An asparagine juts from a loop of the target, a DUF4402 domain-containing protein from Cytophagales, and our starting nanobody surrounds it with backbone hydrogen bonds. Nearby are a pair of leucines and a short strand. Every structure and outcome here is computed, with no experiment behind it.

Target: MKKIYLSVTFLAICSMVCFGQGSVSHTVRIIAHPILELKFDDSINKAEFNFTSISDYDNGKTNFEAVGLKVNSNKKWVISVKSSSPTFLSENLTNTEILSKSLLVRKTGAQEVVAIETFEQTIASGNSGGFDKNKVILDYIANPGYIKPDTYTLEVTYTLTTP

Starting nanobody: QVKLEESGGGLVQAGGSLRLSCAASGRTSSIDATGWFRQTPGKERELVAAILWDVSYTHYADSVKGRFTISRDNAKSTVYLQMNSLKPEDTAVYYCAARLVDEDTPYWGPGTQVTVSS

Numbering runs sequentially along each chain, without an antibody scheme. The asparagine is target N95, held by the binder's CDR3. Target L93 meets CDR3 and the framework, while target L89 lies against CDR2. Each round alters the baseline, the best binder so far.

We begin with R99→L in CDR3. This mutant should bind far less avidly than the baseline, according to the model. R99 hydrogen-bonds to target S90 and the backbone of T94, and rests against N95. Leucine's side chain cannot make those bonds, which may be why no reliable pose emerges.

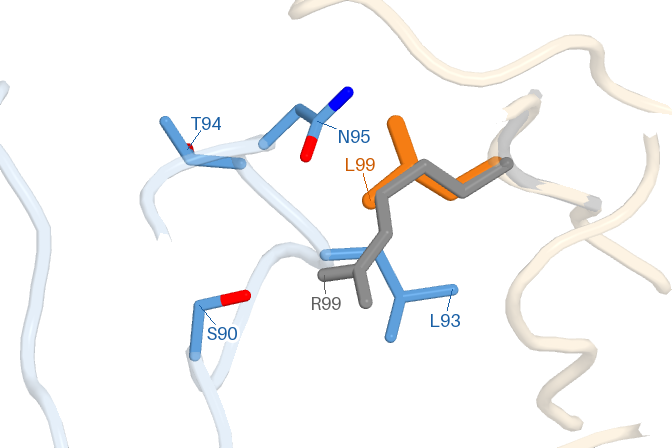
R99→L overlaid on the earlier pose near target S90, L93, T94 and N95, with the old side chain gray, the new one orange and the target blue. In every panel, a dashed line is a polar contact in that particular model; some don't hold up in repeat predictions, and the text doesn't count them.

In this model, L52→K appears to leave the binder much worse at binding. L52, in CDR2, sits against target L89. The variant has no convincing placement, but a positive charge is plausibly a poor neighbor for that greasy side chain.

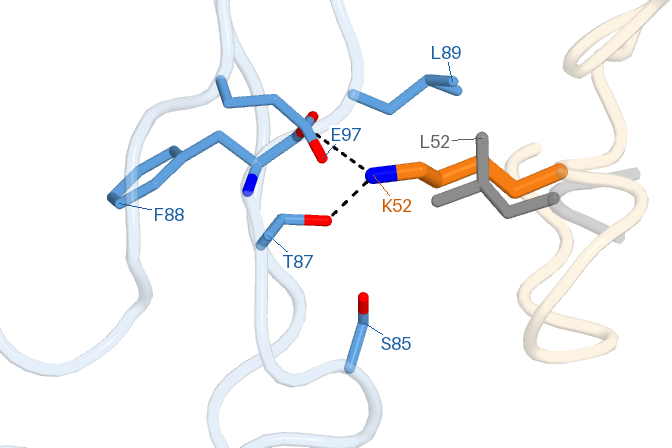
L52→K beside target S85, T87, F88 and L89.

S56→D/R99→L/V101→S seems to cut predicted affinity sharply. Binder S56 has no stable contact, and V101 binds target N95 through its backbone, which serine could also do. The pose is uncertain, and losing R99 could be explanation enough.

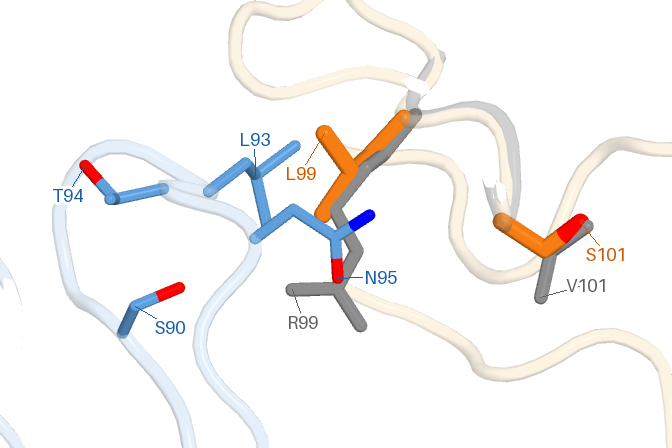
R99→L and V101→S overlaid on the earlier pose, near target S90, L93, T94 and N95.

The D32→K/A33→Q/R99→L mutant is expected to bind more avidly, and becomes the baseline. In CDR1, D32 and A33 only graze the target. Now K32 hydrogen-bonds to target N95, and Q33 lies across L89 and L93 while bonding to the backbone of S90. Binder L99 nestles against target L93 and N95. Binder Y57 gains contact with target L89 and hydrogen bonds to T153, though V55 loses its packing on target P86 and D104 its backbone bond to N95.

R99→L alone is predicted to hurt, so context matters. Perhaps CDR1 takes over the arginine's polar work, although the two CDR1 substitutions cannot be credited separately.

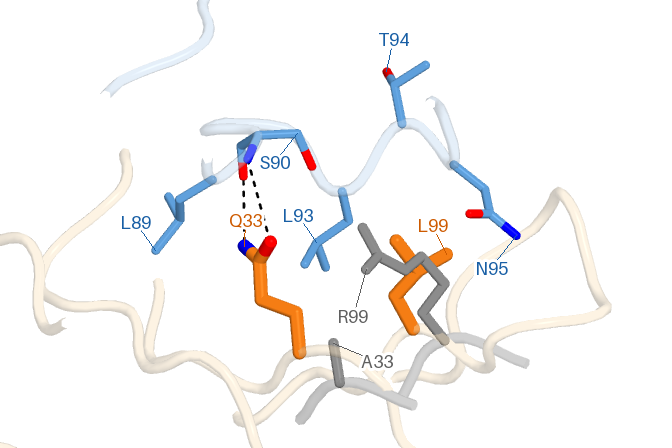
R99→L and A33→Q among target L89, S90, L93 and N95.

L52→P/Y57→H/L100→M appears to leave the modelled binder far weaker, with no dependable pose. Y57, in CDR2, spans target S84, S85, L89 and the T153–E155 strand, hydrogen-bonding to T153 and L154. Histidine has less reach, and proline could distort CDR2. Binder L100 holds target N95 by its backbone, so methionine is a less obvious suspect.

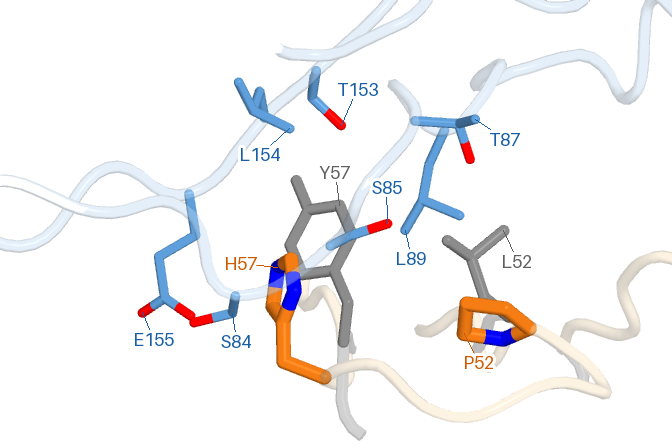
Y57→H and L52→P near target S85, L89 and the T153–E155 strand.

Y57→F/A97→H/L100→F seems to diminish computed affinity greatly. Phenylalanine keeps Y57's ring but lacks its hydrogen-bonding hydroxyl. The other substitutions add bulk to CDR3, including at A97, which just brushes target L93. With the complex unresolved, any of them could be responsible.

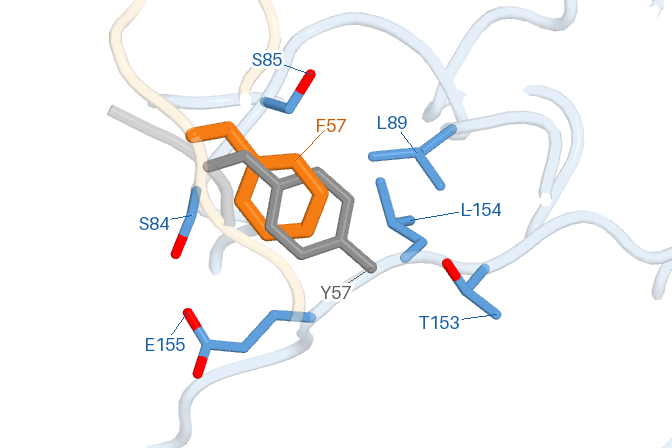
Y57→F facing target S85, L89, T153 and L154.

The L99→F mutant is predicted to bind much less avidly. L99 fits against target L93 and N95, whereas the variant finds no settled pose. A rigid ring may be too bulky for that space.

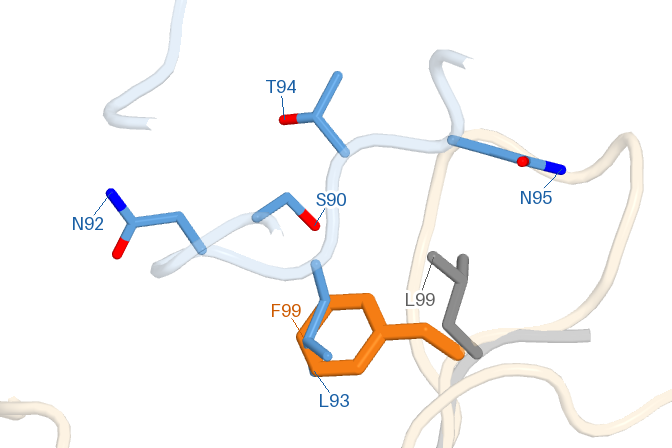
L99→F overlaid on the earlier pose beside target L93 and N95.

In the model, Q33→L/I51→M/Y57→I makes a far poorer binder that cannot be placed reliably. Leucine gives up Q33's bond to target S90, and isoleucine lacks Y57's ring and hydroxyl. Binder I51 hardly reaches target L89, so the lost polar groups are the likelier causes.

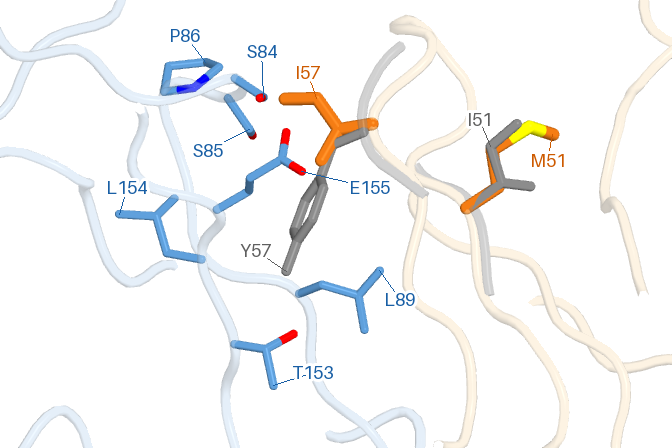
Y57→I and I51→M overlaid on the earlier pose near target S85, L89 and T153.

V55→I seems to lower predicted affinity steeply. V55, in CDR2, skims target S85 and P86, and isoleucine packs against both. But nearby Y57 loses its hold on target T153, picking up a bond to the backbone of E155. The extra bulk may nudge the tyrosine out of position, costing more than it gains.

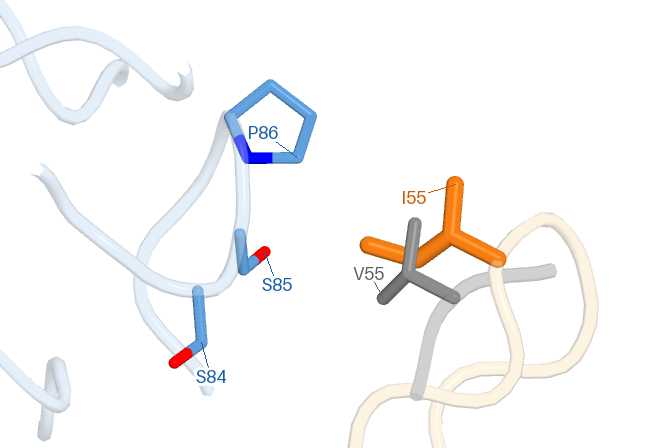
V55→I beside target S84, S85 and P86.

The T58→A mutant should bind more avidly by this prediction, and is carried forward. Neither residue at this CDR2 position touches the target consistently. Binder V55 now packs against target S85, hinting at a small loop adjustment, but the contacts don't really explain the gain.

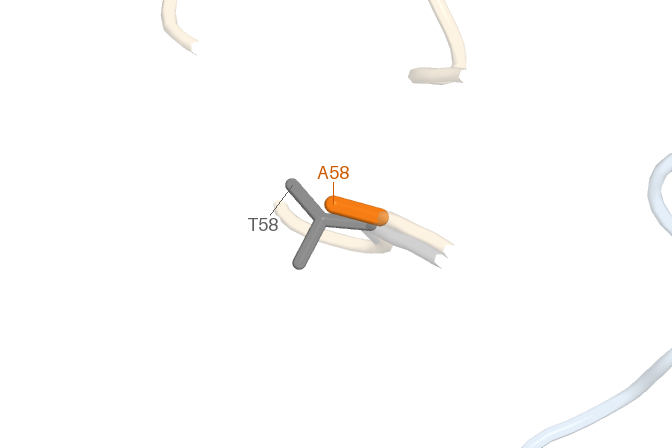
T58→A, with no target residue close enough to draw.

Q33→A/S56→D/L99→R appears to leave the binder much weaker in the model, without a credible pose. Restoring A33 and R99 removes Q33's contacts with target L89, S90 and L93, and puts arginine in a binder that now carries K32. That pairing might be unfavorable, though the new aspartate in CDR2 could also contribute.

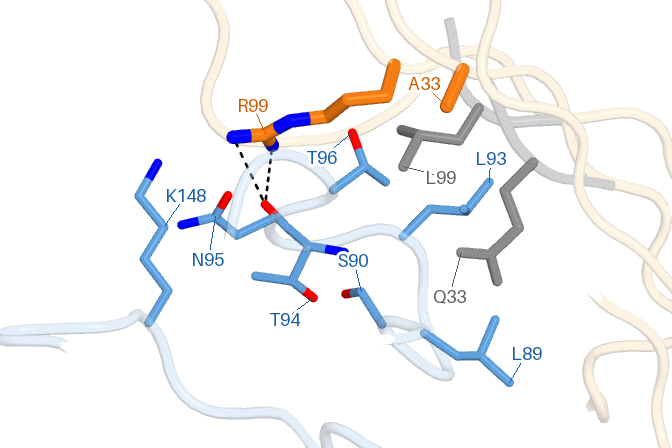
L99→R and Q33→A near target L89, S90, L93 and N95.

L52→Q seems to leave predicted affinity intact, and the baseline keeps L52. Glutamine still packs on target L89, and adds hydrogen bonds to S85, T87 and the backbone of F88. These may merely repay the cost of taking an amide out of water. Since this position accepts polarity, lysine's problem was probably its charge or length.

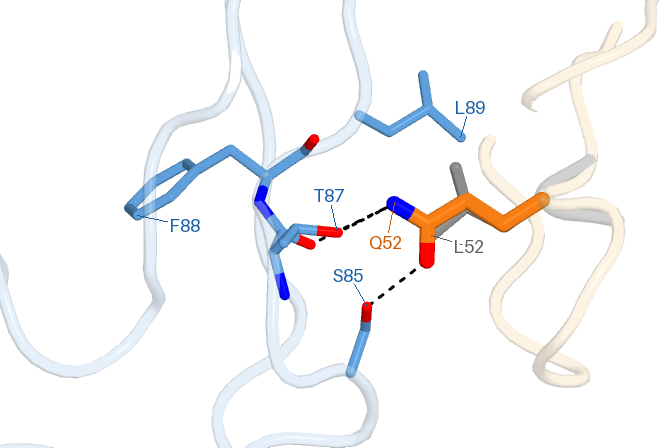
L52→Q beside target S85, T87, F88 and L89.

The K32→Q/H59→Y/L100→Q mutant is expected to bind far less avidly. Binder K32 bonds to target N95, as does L100's backbone. H59, in CDR2, touches target L89 and T153 and hydrogen-bonds to E91. Tyrosine may overfill that spot, but no trustworthy pose exists to apportion blame.

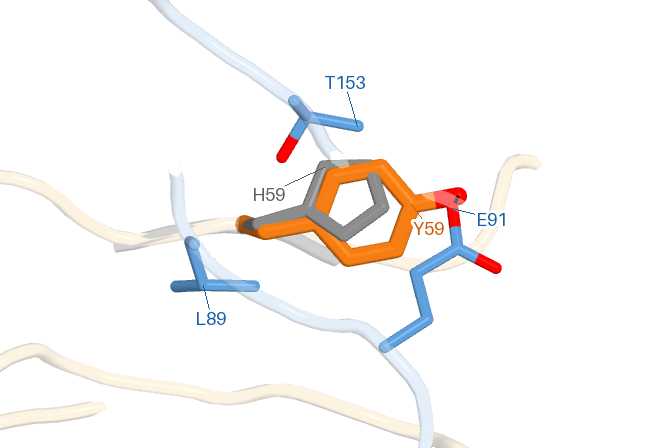
H59→Y near target L89, E91 and T153.

In this model, Q33→L/L52→M/P106→T appears to weaken binding greatly. L33 still covers target L89 and L93 but cannot bond to S90, while M52 keeps contact with L89. In CDR3, T106 preserves proline's packing on target L93 and adds a bond to its backbone. Elsewhere, binder F37 gains contact with target N92, but V101 lets go of N95 and W108 leaves L93. Retaining packing at the substituted positions seems insufficient.

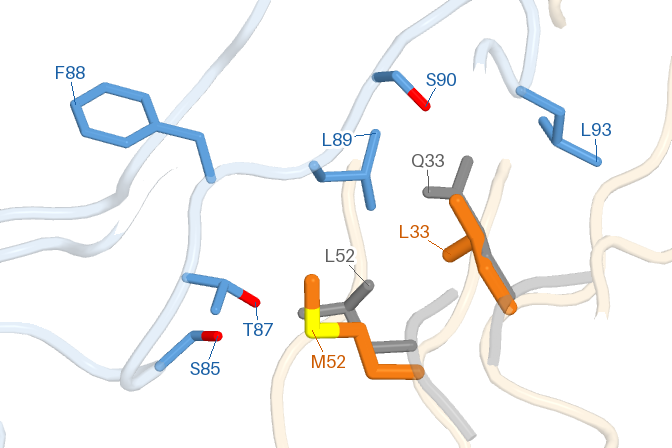
Q33→L and L52→M near target L89, S90 and L93.

L99→V/D102→N/D104→M, all in CDR3, seems to reduce computed affinity markedly. V99 still contacts target L93 and N95, and position 102 stays peripheral. Methionine cannot form D104's salt bridge with target K148, and binder V55 slips off S85. The broken charge pair is the clearest suspect, though it is not tested alone.

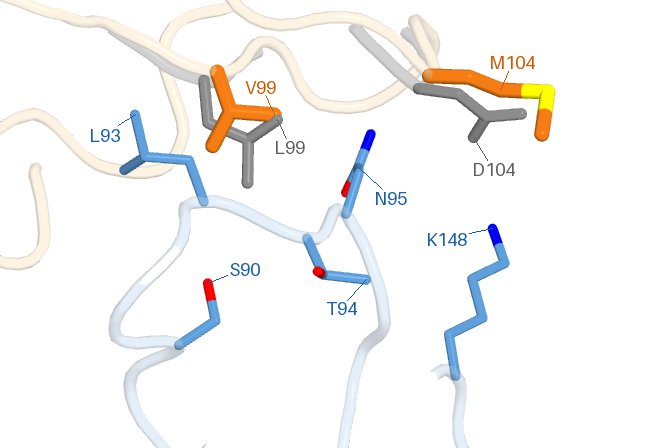
L99→V and D104→M near target L93, N95 and K148.

The Y57→I mutant is predicted to bind much less avidly. Tyrosine's packing and hydrogen bonds along target T153–E155 vanish, as do its contacts with S85 and L89, leaving isoleucine touching only S84. Binder V55 also loses target S85. This substitution stands alone, so it supports Y57 as an anchor.

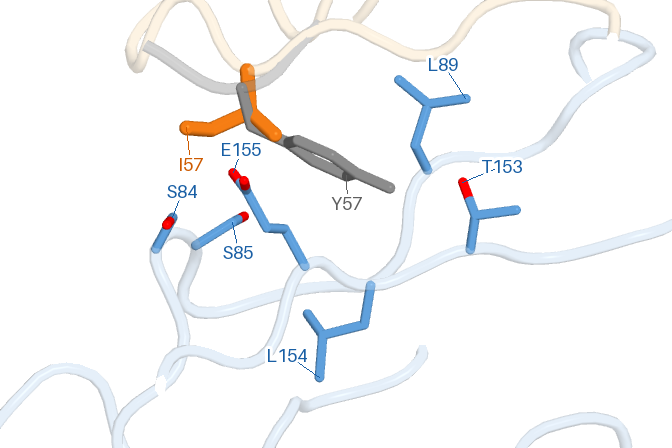
Y57→I near target S84, S85, L89 and the T153–E155 strand.

E103→H appears to leave the modelled binder no better or worse, so E103 stays. This CDR3 position bonds to target N95 through its backbone, which histidine preserves, probably explaining the tolerance. Binder W108 loses contact with target L93 at no evident cost.

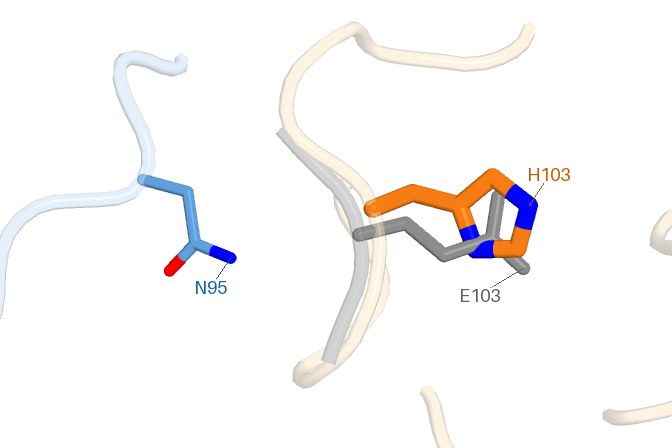
E103→H beside target N95.

The best design overall carries D32→K/A33→Q/T58→A/R99→L. It is predicted to bind far better than the start, although its interface is modelled with only moderate confidence.

Its sequence: QVKLEESGGGLVQAGGSLRLSCAASGRTSSIKQTGWFRQTPGKERELVAAILWDVSYAHYADSVKGRFTISRDNAKSTVYLQMNSLKPEDTAVYYCAALLVDEDTPYWGPGTQVTVSS

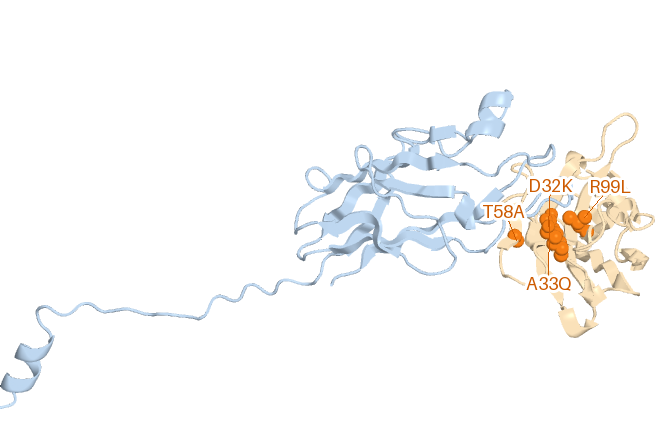
The whole final complex, with the target pale blue, the binder pale orange and side chains that differ from the start as orange spheres.

The predictions favor a binder that combines packing with well-placed hydrogen bonds. Target N95 takes backbone bonds from binder positions 100, 101 and 103, plus a bond from K32. Target L89 and L93 are covered by Q33, which also reaches the backbone of S90, and by compact residues such as L52 and L99. Leucine at 99 is favored only alongside the CDR1 substitutions.

Keep binder Y57 against the target strand, with V55 and A58 flanking it. H59 and D104 look worth keeping for target E91 and K148, though the evidence comes from combined substitutions. The model tolerates glutamine at binder position 52 and histidine at 103. It disfavors lysine at 52, isoleucine at 55 or 57 and phenylalanine at 99, and suggests caution wherever a purely greasy side chain would replace a hydrogen bond.